Client: A cysteine, the first in the classic glutaredoxin motif, marks the site on this glutaredoxin domain-containing protein from Selenomonas. The binder is a nanobody, and each chain is numbered sequentially.

Target: MKKLTMIVMQGCPYCAAAKRAVKELKAEQAVYAPLVVEELEDGSAAAQAYGKDYYYVPSIFIEGEKCFEAQPGQSDAVIKQAVARAFDRALRD

Starting nanobody: QVQLVESGGGLVQAGGSLRLSCAASGFPFRLGAIYWYRQAPGKEREWVAAIWILIDYIEYADSVKGRFTISRDNAKNTVYLQMNSLKPEDTAVYYCYVRERGAYWGQGTQVTVSA

Structure prediction before any mutation:
């Protein structure tokens, strides 16, 4: 299974929704529980390596490949489904 | 080219008020998420407030809630930070910030609050 990296910002409603989705999905399905989701703050030194690969937060990467980037106006349900798809991808690879 | 220009800083006595402006260009302002950060001497830069313009979502750091108010003027592509009940610990350079396939910072405006 592969590590997921999620780029986030404080004060971001979509980031809050994605963090809730991570917690909920891990509680709902045992297969997700061992997945590692590393959170990097936008603007931090660690996040700078990703800096030209996203416009919006949250953005989810698996081994440097972006698999989700939130868009303005997306609902909590859309974001949770996207986190679940990222989890499934991290398990397959 | 993304540009952010802060203004409105200055020297003020504790308990006073200042209004900062962040004039933005080079990206679709209505889709923007514009952030205020501040950095005091010898300290790490800290988040102060954010506005997510499309959905009209506003959030503040706990240390400024109830004292600071963020607002915008869409016609002028400008975000404001109204700072009331200022304290000496609010002394810092204030920066606006936007994420647009890259990190973009203004050059900052100094706010100094005297006891």
């Amino acid at each position: 299974m592969k590590k997921l990296t999620m780029i986030v910002m404080q004060g971001c409603p979509y980031c809050a929704a994605a963090k809730r989705a991570v917690k909920e999905l891990k509680a709902e399905q045992a297969v997700y529980a061992p997945l590692v989701v590393e959170e990097l703050e936008d603007g931090s030194a660690a996040a700078q390596a990703y800096g030209k690969d996203y416009y919006y937060v949250p953005s989810i990467f698996i081994e440097g490949e972006k698999c989700f980037e939130a868009q303005p106006g997306q609902s909590d349900a859309v974001i949770k489904q996207a986190v679940a798809r990222a989890f499934d991808r991290a398990l397959r690879d | 080219q993304v540009q952010l220009v802060e203004s409105g800083g200055g020297l003020v006595q504790a308990g006073g008020s200042l209004r900062l402006s962040c004039a933005a260009s080079g990206f679709p302002f209505r889709l923007g998420a514009i952030y205020w950060y501040r950095q005091a001497p010898g300290k790490e830069r800290e988040w102060v407030a954010a506005i997510w313009i499309l959905i009209d979502y506003i959030e503040y750091a706990d240390s400024v809630k109830g004292r600071f108010t963020i607002s915008r003027d869409n016609a002028k592509n400008t975000v404001y930070l109204q700072m009331n009940s200022l304290k000496p610990e609010d002394t810092a350079v204030y920066y606006c910030y936007v994420r647009e396939r890259g990190a973009y910072w203004g050059q900052g405006t100094q706010v100094t609050v005297s006891a």

Consultant: Whether a change raises or lowers binding is a computed prediction, as are the structures, and no measurement confirms either. Each mutant is compared with the parent sequence, the best design so far.

Client: Take p.Leu54Ala with p.Ile55Ser, in the binder's CDR2. Leu54 rests against target Pro72, and Ile55 against Pro13 and Tyr14.

Consultant: The pair is computed to be strongly unfavorable. Neither smaller side chain keeps a steady contact, so the likely cost is lost nonpolar cover over those rings.

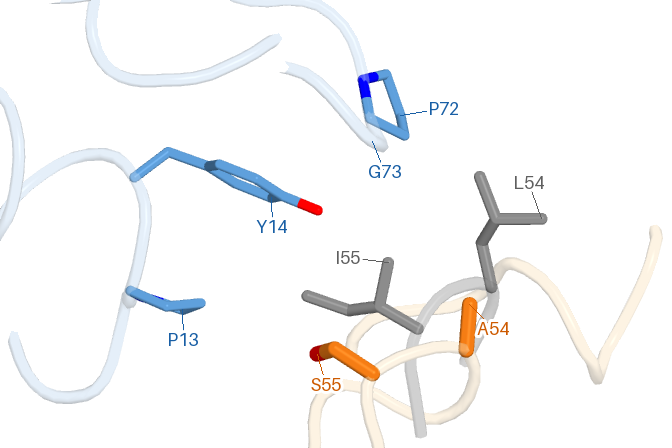
Changes p.Leu54Ala and p.Ile55Ser near target Pro13, Tyr14 and Pro72, with old side chains gray, new ones orange and target residues blue. These views use one predicted model apiece and draw its polar contacts as dashes; the text follows the consensus of the predictions, so the two can differ.

Client: What about p.Glu59His with p.Arg101Gln? Glu59 touches target Gly11. Arg101, in CDR3, hydrogen-bonds to target Tyr55 and the Lys52 backbone, but lies near the like-charged Lys66.

Consultant: This mutant is predicted to bind far more weakly. His59 still meets Gly11, Gln101 only leans on Tyr55, and binder Tyr35 loses contacts with Gln10 and Gly11. The lost hydrogen bonds may matter, but neither change is isolated.

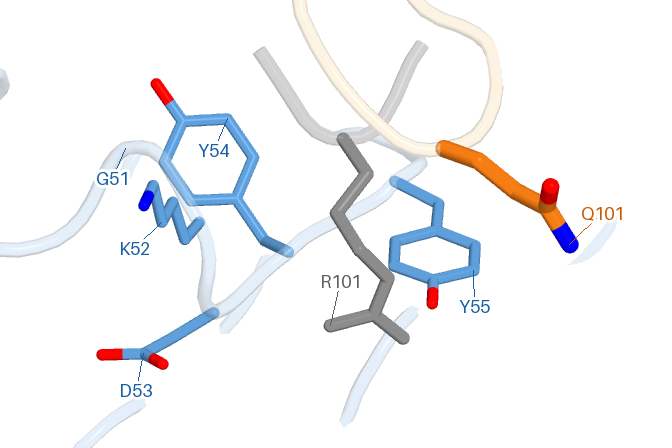
Change p.Arg101Gln beside target Lys52, Tyr54 and Tyr55.

Client: And p.Trp52Phe with p.Ile58Thr? Trp52 covers target Cys12, Pro13, Tyr14 and Val57 and hydrogen-bonds to the Gly11 backbone. Ile58 has no steady partner.

Consultant: The predicted effect is positive, and this becomes the parent sequence. Phe52 still covers Cys12, Pro13 and Tyr14, while Thr58 makes no lasting contact. Binder residues 52 and 35 both lose hydrogen bonds to Gly11. A smaller ring may fit better, but the contacts don't explain the gain.

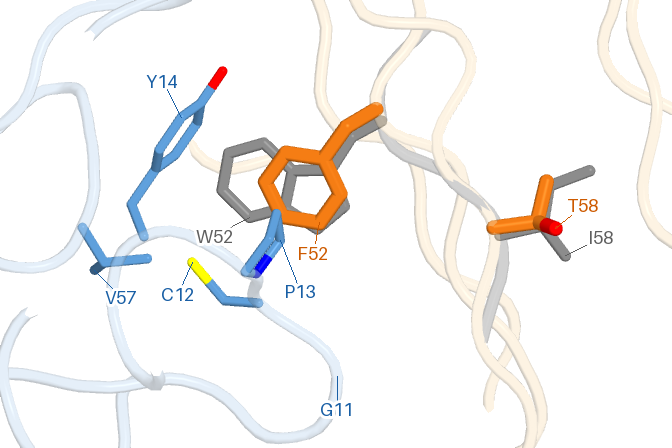
Changes p.Trp52Phe and p.Ile58Thr, with target Gly11, Cys12, Pro13 and Tyr14.

Client: How does p.Arg101Tyr fare? Arg101 still lies along target Lys52 and Tyr55, hydrogen-bonding to both.

Consultant: It is expected to help and is carried forward. Tyr101 only grazes Tyr55 and Tyr56, but binder Glu100 gains a backbone-to-backbone hydrogen bond with Tyr55 and contact with Tyr56, and binder Arg99 reaches Met9. The benefit probably comes from the loop settling differently.

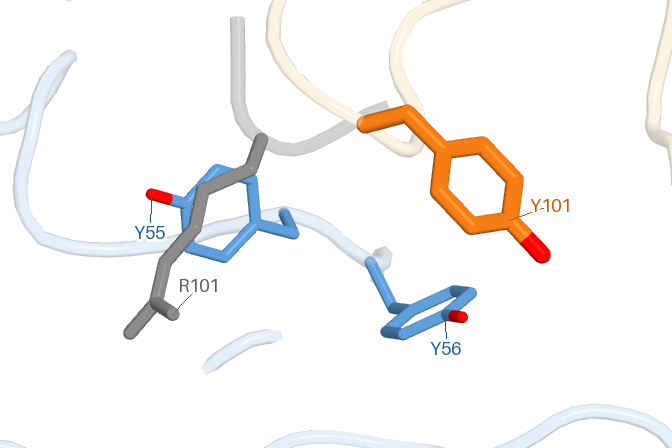
Change p.Arg101Tyr near target Tyr55 and Tyr56, with the old binder laid onto the new pose.

Client: Suppose we combine p.Tyr57His and p.Tyr101Arg. Binder Tyr57 sits against target Pro13, and Tyr101 skims Tyr55 and Tyr56.

Consultant: The predicted effect is strongly negative. His57 keeps Pro13 and Arg101 meets Tyr55, but the new Glu100 hydrogen bond and the Arg99 contact with Met9 vanish. Restoring arginine plausibly undoes the earlier gain, and histidine may add to the cost.

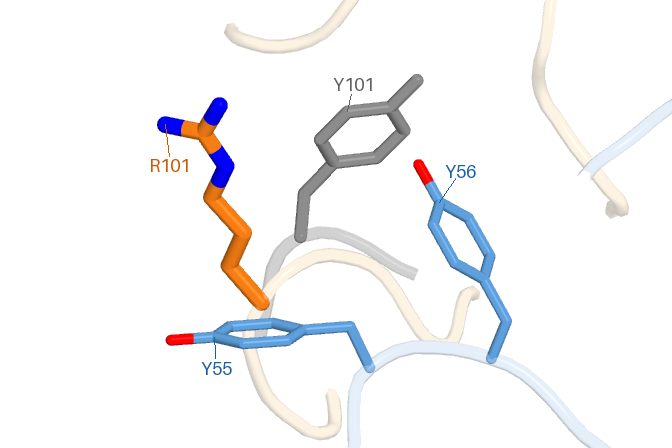
Change p.Tyr101Arg beside target Tyr55 and Tyr56.

Client: What of p.Arg99Gln with p.Tyr101Leu? Arg99 forms a salt bridge with target Asp42, hydrogen-bonds to Gly51 and Tyr54, and touches Met9 and Tyr55. Tyr101 has only its light contacts.

Consultant: Together they are expected to hurt badly. The binder has no reliable placement, so new contacts can't be read. I suspect position 99, since neutral glutamine cannot form the salt bridge, though both positions change.

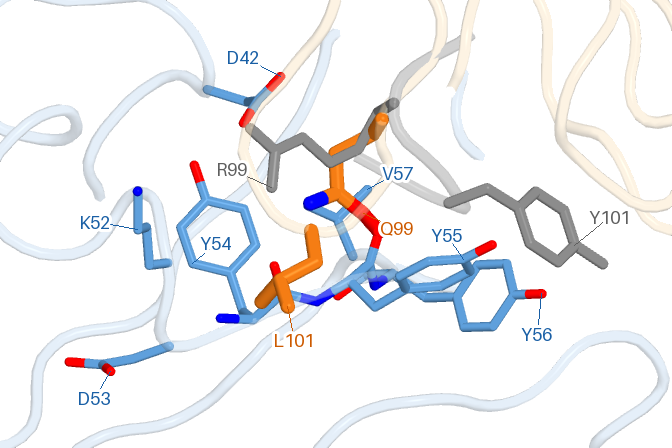
Changes p.Arg99Gln and p.Tyr101Leu, with target Asp42, Tyr54, Tyr55 and Tyr56.

Client: And p.Ile55Leu? In the parent sequence, Ile55 touches target Tyr14.

Consultant: Predicted binding is about the same, so isoleucine stays. Leu55 meets both Pro13 and Tyr14, suggesting that either nonpolar shape serves.

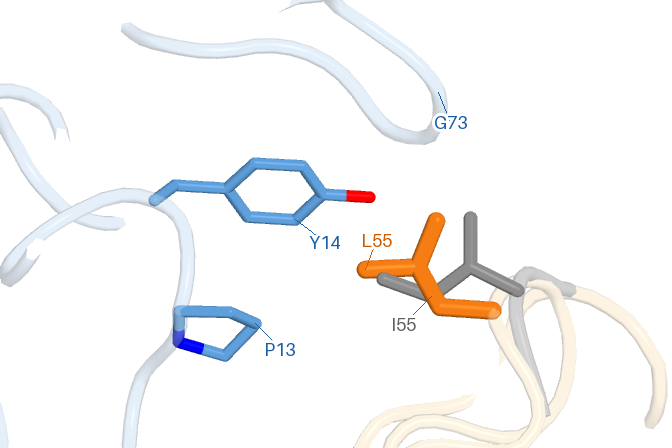
Change p.Ile55Leu beside target Pro13 and Tyr14.

Client: What does p.Tyr101Val do, given that Tyr101 brushes target Tyr55 and Tyr56?

Consultant: It is computed to be neutral, and tyrosine stays. Val101 just reaches Tyr55. The ring seems dispensable here, so the earlier gain may owe more to removing arginine.

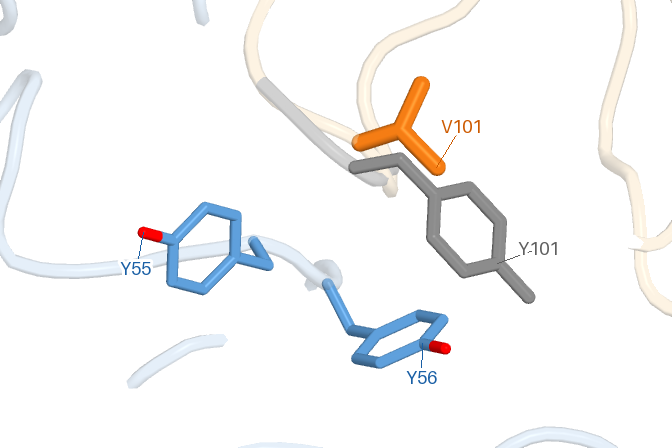
Change p.Tyr101Val near target Tyr55 and Tyr56.

Client: Consider p.Tyr35Phe with p.Glu59Pro. Tyr35, in CDR1, touches target Met9 and hydrogen-bonds to the Gln10 backbone. Glu59 lies against Gly11.

Consultant: This mutant is predicted to bind more weakly. Phe35 keeps Met9 but lacks the hydroxyl for that bond. Pro59 stays by Gly11, which binder Phe52 now also touches, while binder Ile55 loses Tyr14. Either the missing bond or proline's backbone constraint could be responsible.

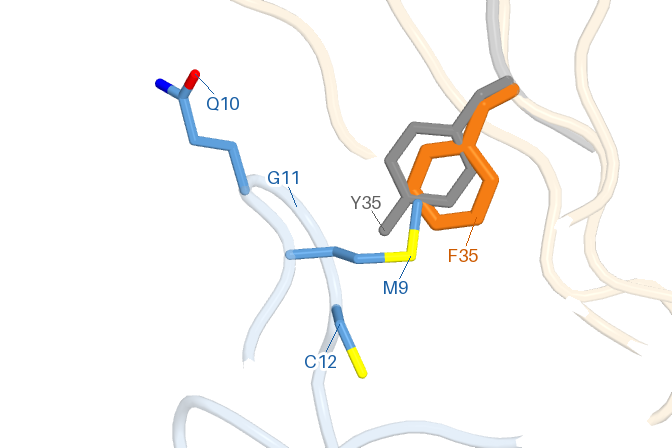
Change p.Tyr35Phe near target Met9, Gln10 and Gly11.

Client: What about p.Ile55Leu with p.Arg99Asn? Ile55 contacts target Tyr14, and Arg99 links Asp42, Gly51 and Tyr54.

Consultant: That is computed to be highly unfavorable, with no dependable pose. Leu55 alone makes little difference, which points to Asn99. It is probably too short for those links, and it lacks the charge.

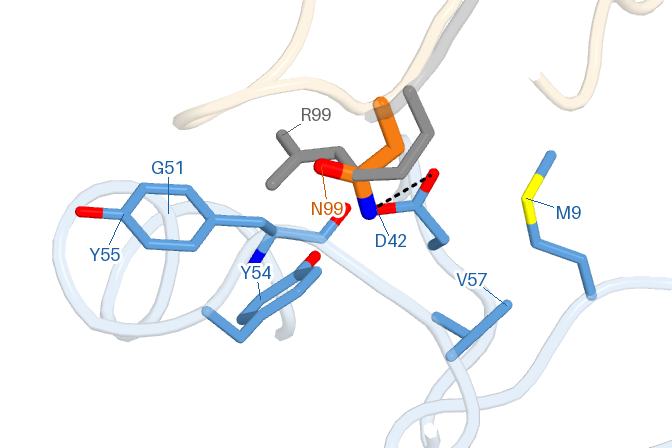
Change p.Arg99Asn, with target Met9, Asp42, Gly51 and Tyr54.

Client: And p.Tyr35Lys with p.Phe52Leu? Tyr35 engages target Met9 and Gln10, while Phe52 covers Cys12, Pro13 and Tyr14.

Consultant: Much weaker binding is predicted, and the complex's arrangement becomes uncertain. Two aromatic rings go at once, and lysine could bury a charge beside Met9. Their shares can't be separated.

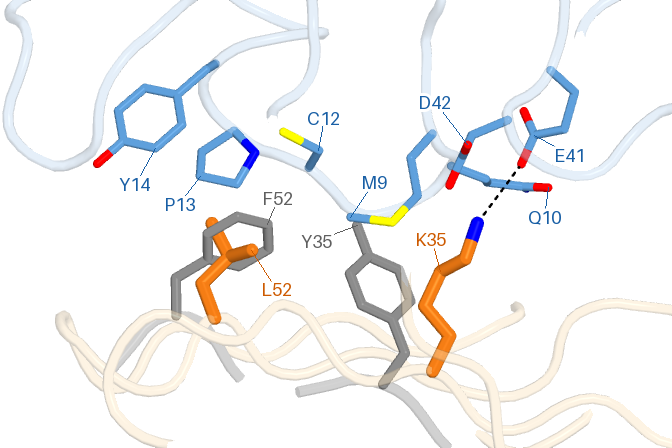
Changes p.Tyr35Lys and p.Phe52Leu, with target Met9, Gln10, Cys12, Pro13 and Tyr14.

Client: Take p.Phe52Leu with p.Tyr97Ile. Phe52 lies over the same cysteine patch, and Tyr97 touches target Met9 and hydrogen-bonds to Asp42.

Consultant: The predicted effect is sharply negative, again without a trustworthy pose. Isoleucine cannot bond to Asp42, and leucine may cover the patch less well than a flat ring. Leu52 is shared with the previous mutant, but is never tested alone.

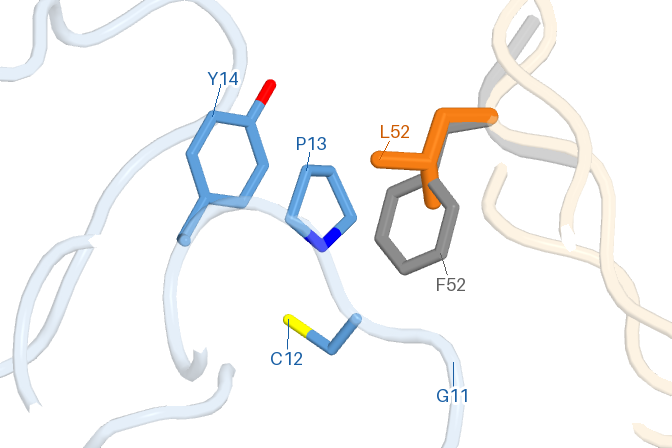
Change p.Phe52Leu near target Cys12, Pro13 and Tyr14, with the mutant laid onto the earlier design's pose.

Client: How about p.Tyr35Trp with p.Glu59His? Tyr35 meets target Met9 and the Gln10 backbone, and Glu59 meets Gly11.

Consultant: They are expected to hurt. Yet both new residues keep those contacts, including the hydrogen bond, and binder Ala50 now touches Gly11. The contacts offer no explanation.

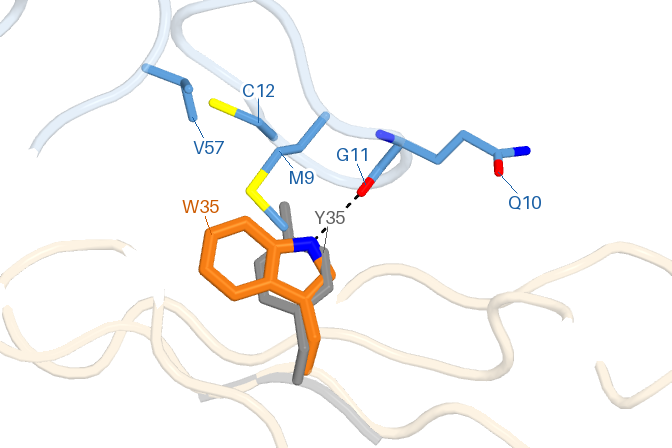
Change p.Tyr35Trp near target Met9, Gln10 and Gly11.

Client: What of p.Arg30Glu with p.Glu100Leu? Arg30 has no steady target contact. Glu100 touches target Tyr56 and pairs backbones with Tyr55.

Consultant: This mutant is predicted to bind more tightly and becomes the parent sequence. Glu30 has no lasting partner either. Leu100 loses the backbone bond and only skims Tyr54 and Tyr55, but binder Tyr101 now rests against both. That closer packing may be the reason, though neither change is isolated.

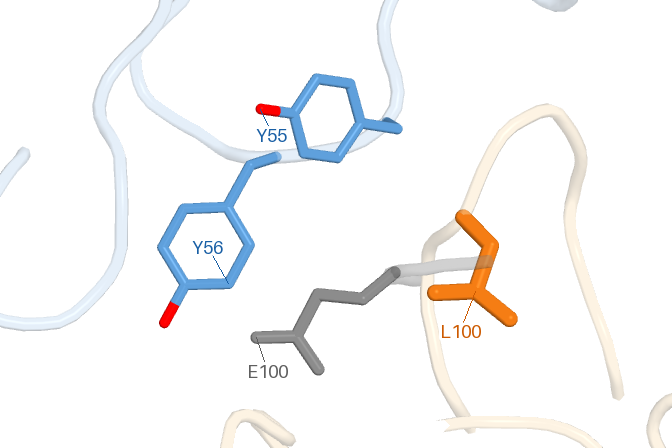
Change p.Glu100Leu beside target Tyr55 and Tyr56.

Client: And p.Leu100Ile with p.Gly102His? Leu100 lightly contacts target Tyr54 and Tyr55, and Gly102 grazes Gly51 and Tyr54.

Consultant: They are expected to hurt considerably. Ile100 just brushes Tyr55 and His102 brushes Gly51, while target Tyr54 loses its hydrogen bond from Arg99 and its contact with Tyr101. Branching near the backbone or replacing a flexible glycine may distort the loop.

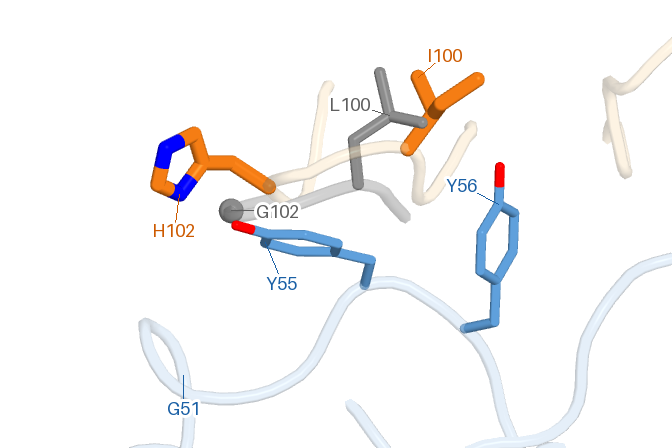
Changes p.Leu100Ile and p.Gly102His, with target Gly51, Tyr55 and Tyr56.

Client: What about p.Leu31Ile with p.Tyr35Arg? Leu31 rests on target Pro72. Tyr35 touches Met9 and Gln10, bonding to the latter's backbone.

Consultant: The pair is computed to be very unfavorable. Ile31 makes only glancing contact with Tyr56 and Pro72. Arg35 keeps Met9 and the hydrogen bond but packs less against Gln10, and binder Tyr97 loses Met9. Looser packing at both spots is a plausible cause.

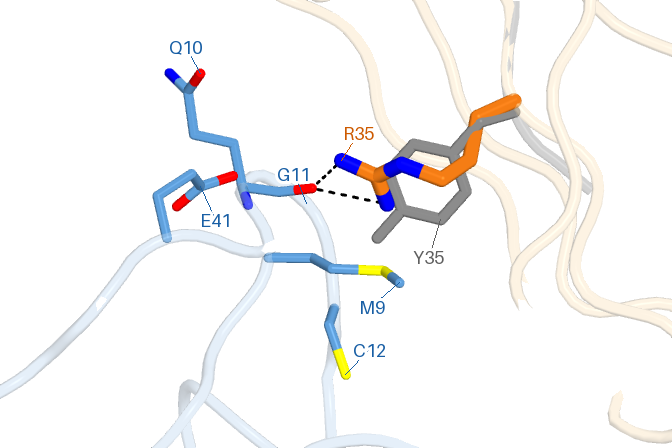
Change p.Tyr35Arg near target Met9, Gln10 and Gly11.

Client: Which design comes out best?

Consultant: The one carrying p.Arg30Glu, p.Trp52Phe, p.Ile58Thr, p.Glu100Leu and p.Arg101Tyr. It is predicted to bind far more tightly than the start, with a confidently modelled interface.

Final nanobody: QVQLVESGGGLVQAGGSLRLSCAASGFPFELGAIYWYRQAPGKEREWVAAIFILIDYTEYADSVKGRFTISRDNAKNTVYLQMNSLKPEDTAVYYCYVRLYGAYWGQGTQVTVSA

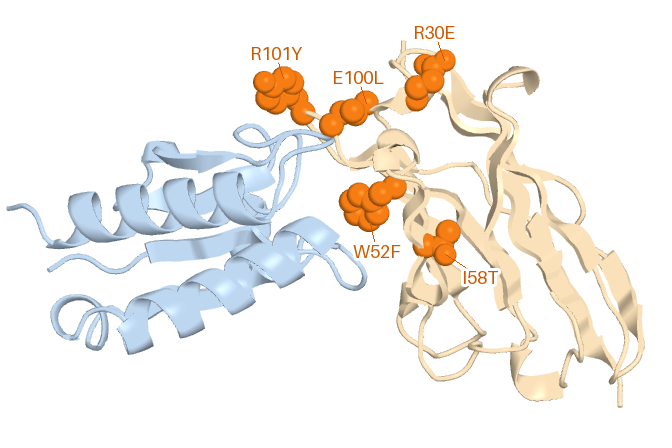
The whole final complex, with the target pale blue, the binder pale orange and side chains that differ from the start as orange spheres.

Client: So what does this target want?

Consultant: The predictions favor arginine at binder position 99, long and charged enough to link target Asp42, Gly51 and Tyr54. They favor tyrosines at 35 and 97, which flank Met9 and hydrogen-bond to Gln10 and Asp42 respectively. Phenylalanine at 52 covers Cys12, Pro13 and Tyr14, ringed by binder Trp47, Tyr57 and Glu59. Sizable nonpolar side chains suit 31 and 54, against target Pro72, and 55, against Tyr14.

Beside target Tyr54 and Tyr55, they favor an uncharged loop, with leucine at 100, tyrosine at 101 (valine does as well in an earlier parent sequence) and glycine at 102. They argue against short neutral residues at 99, arginine at 101, shrinking 54 and 55 together, leucine at 52 and replacing Tyr35. Most of these preferences rest on paired changes, so they are less certain for any single position.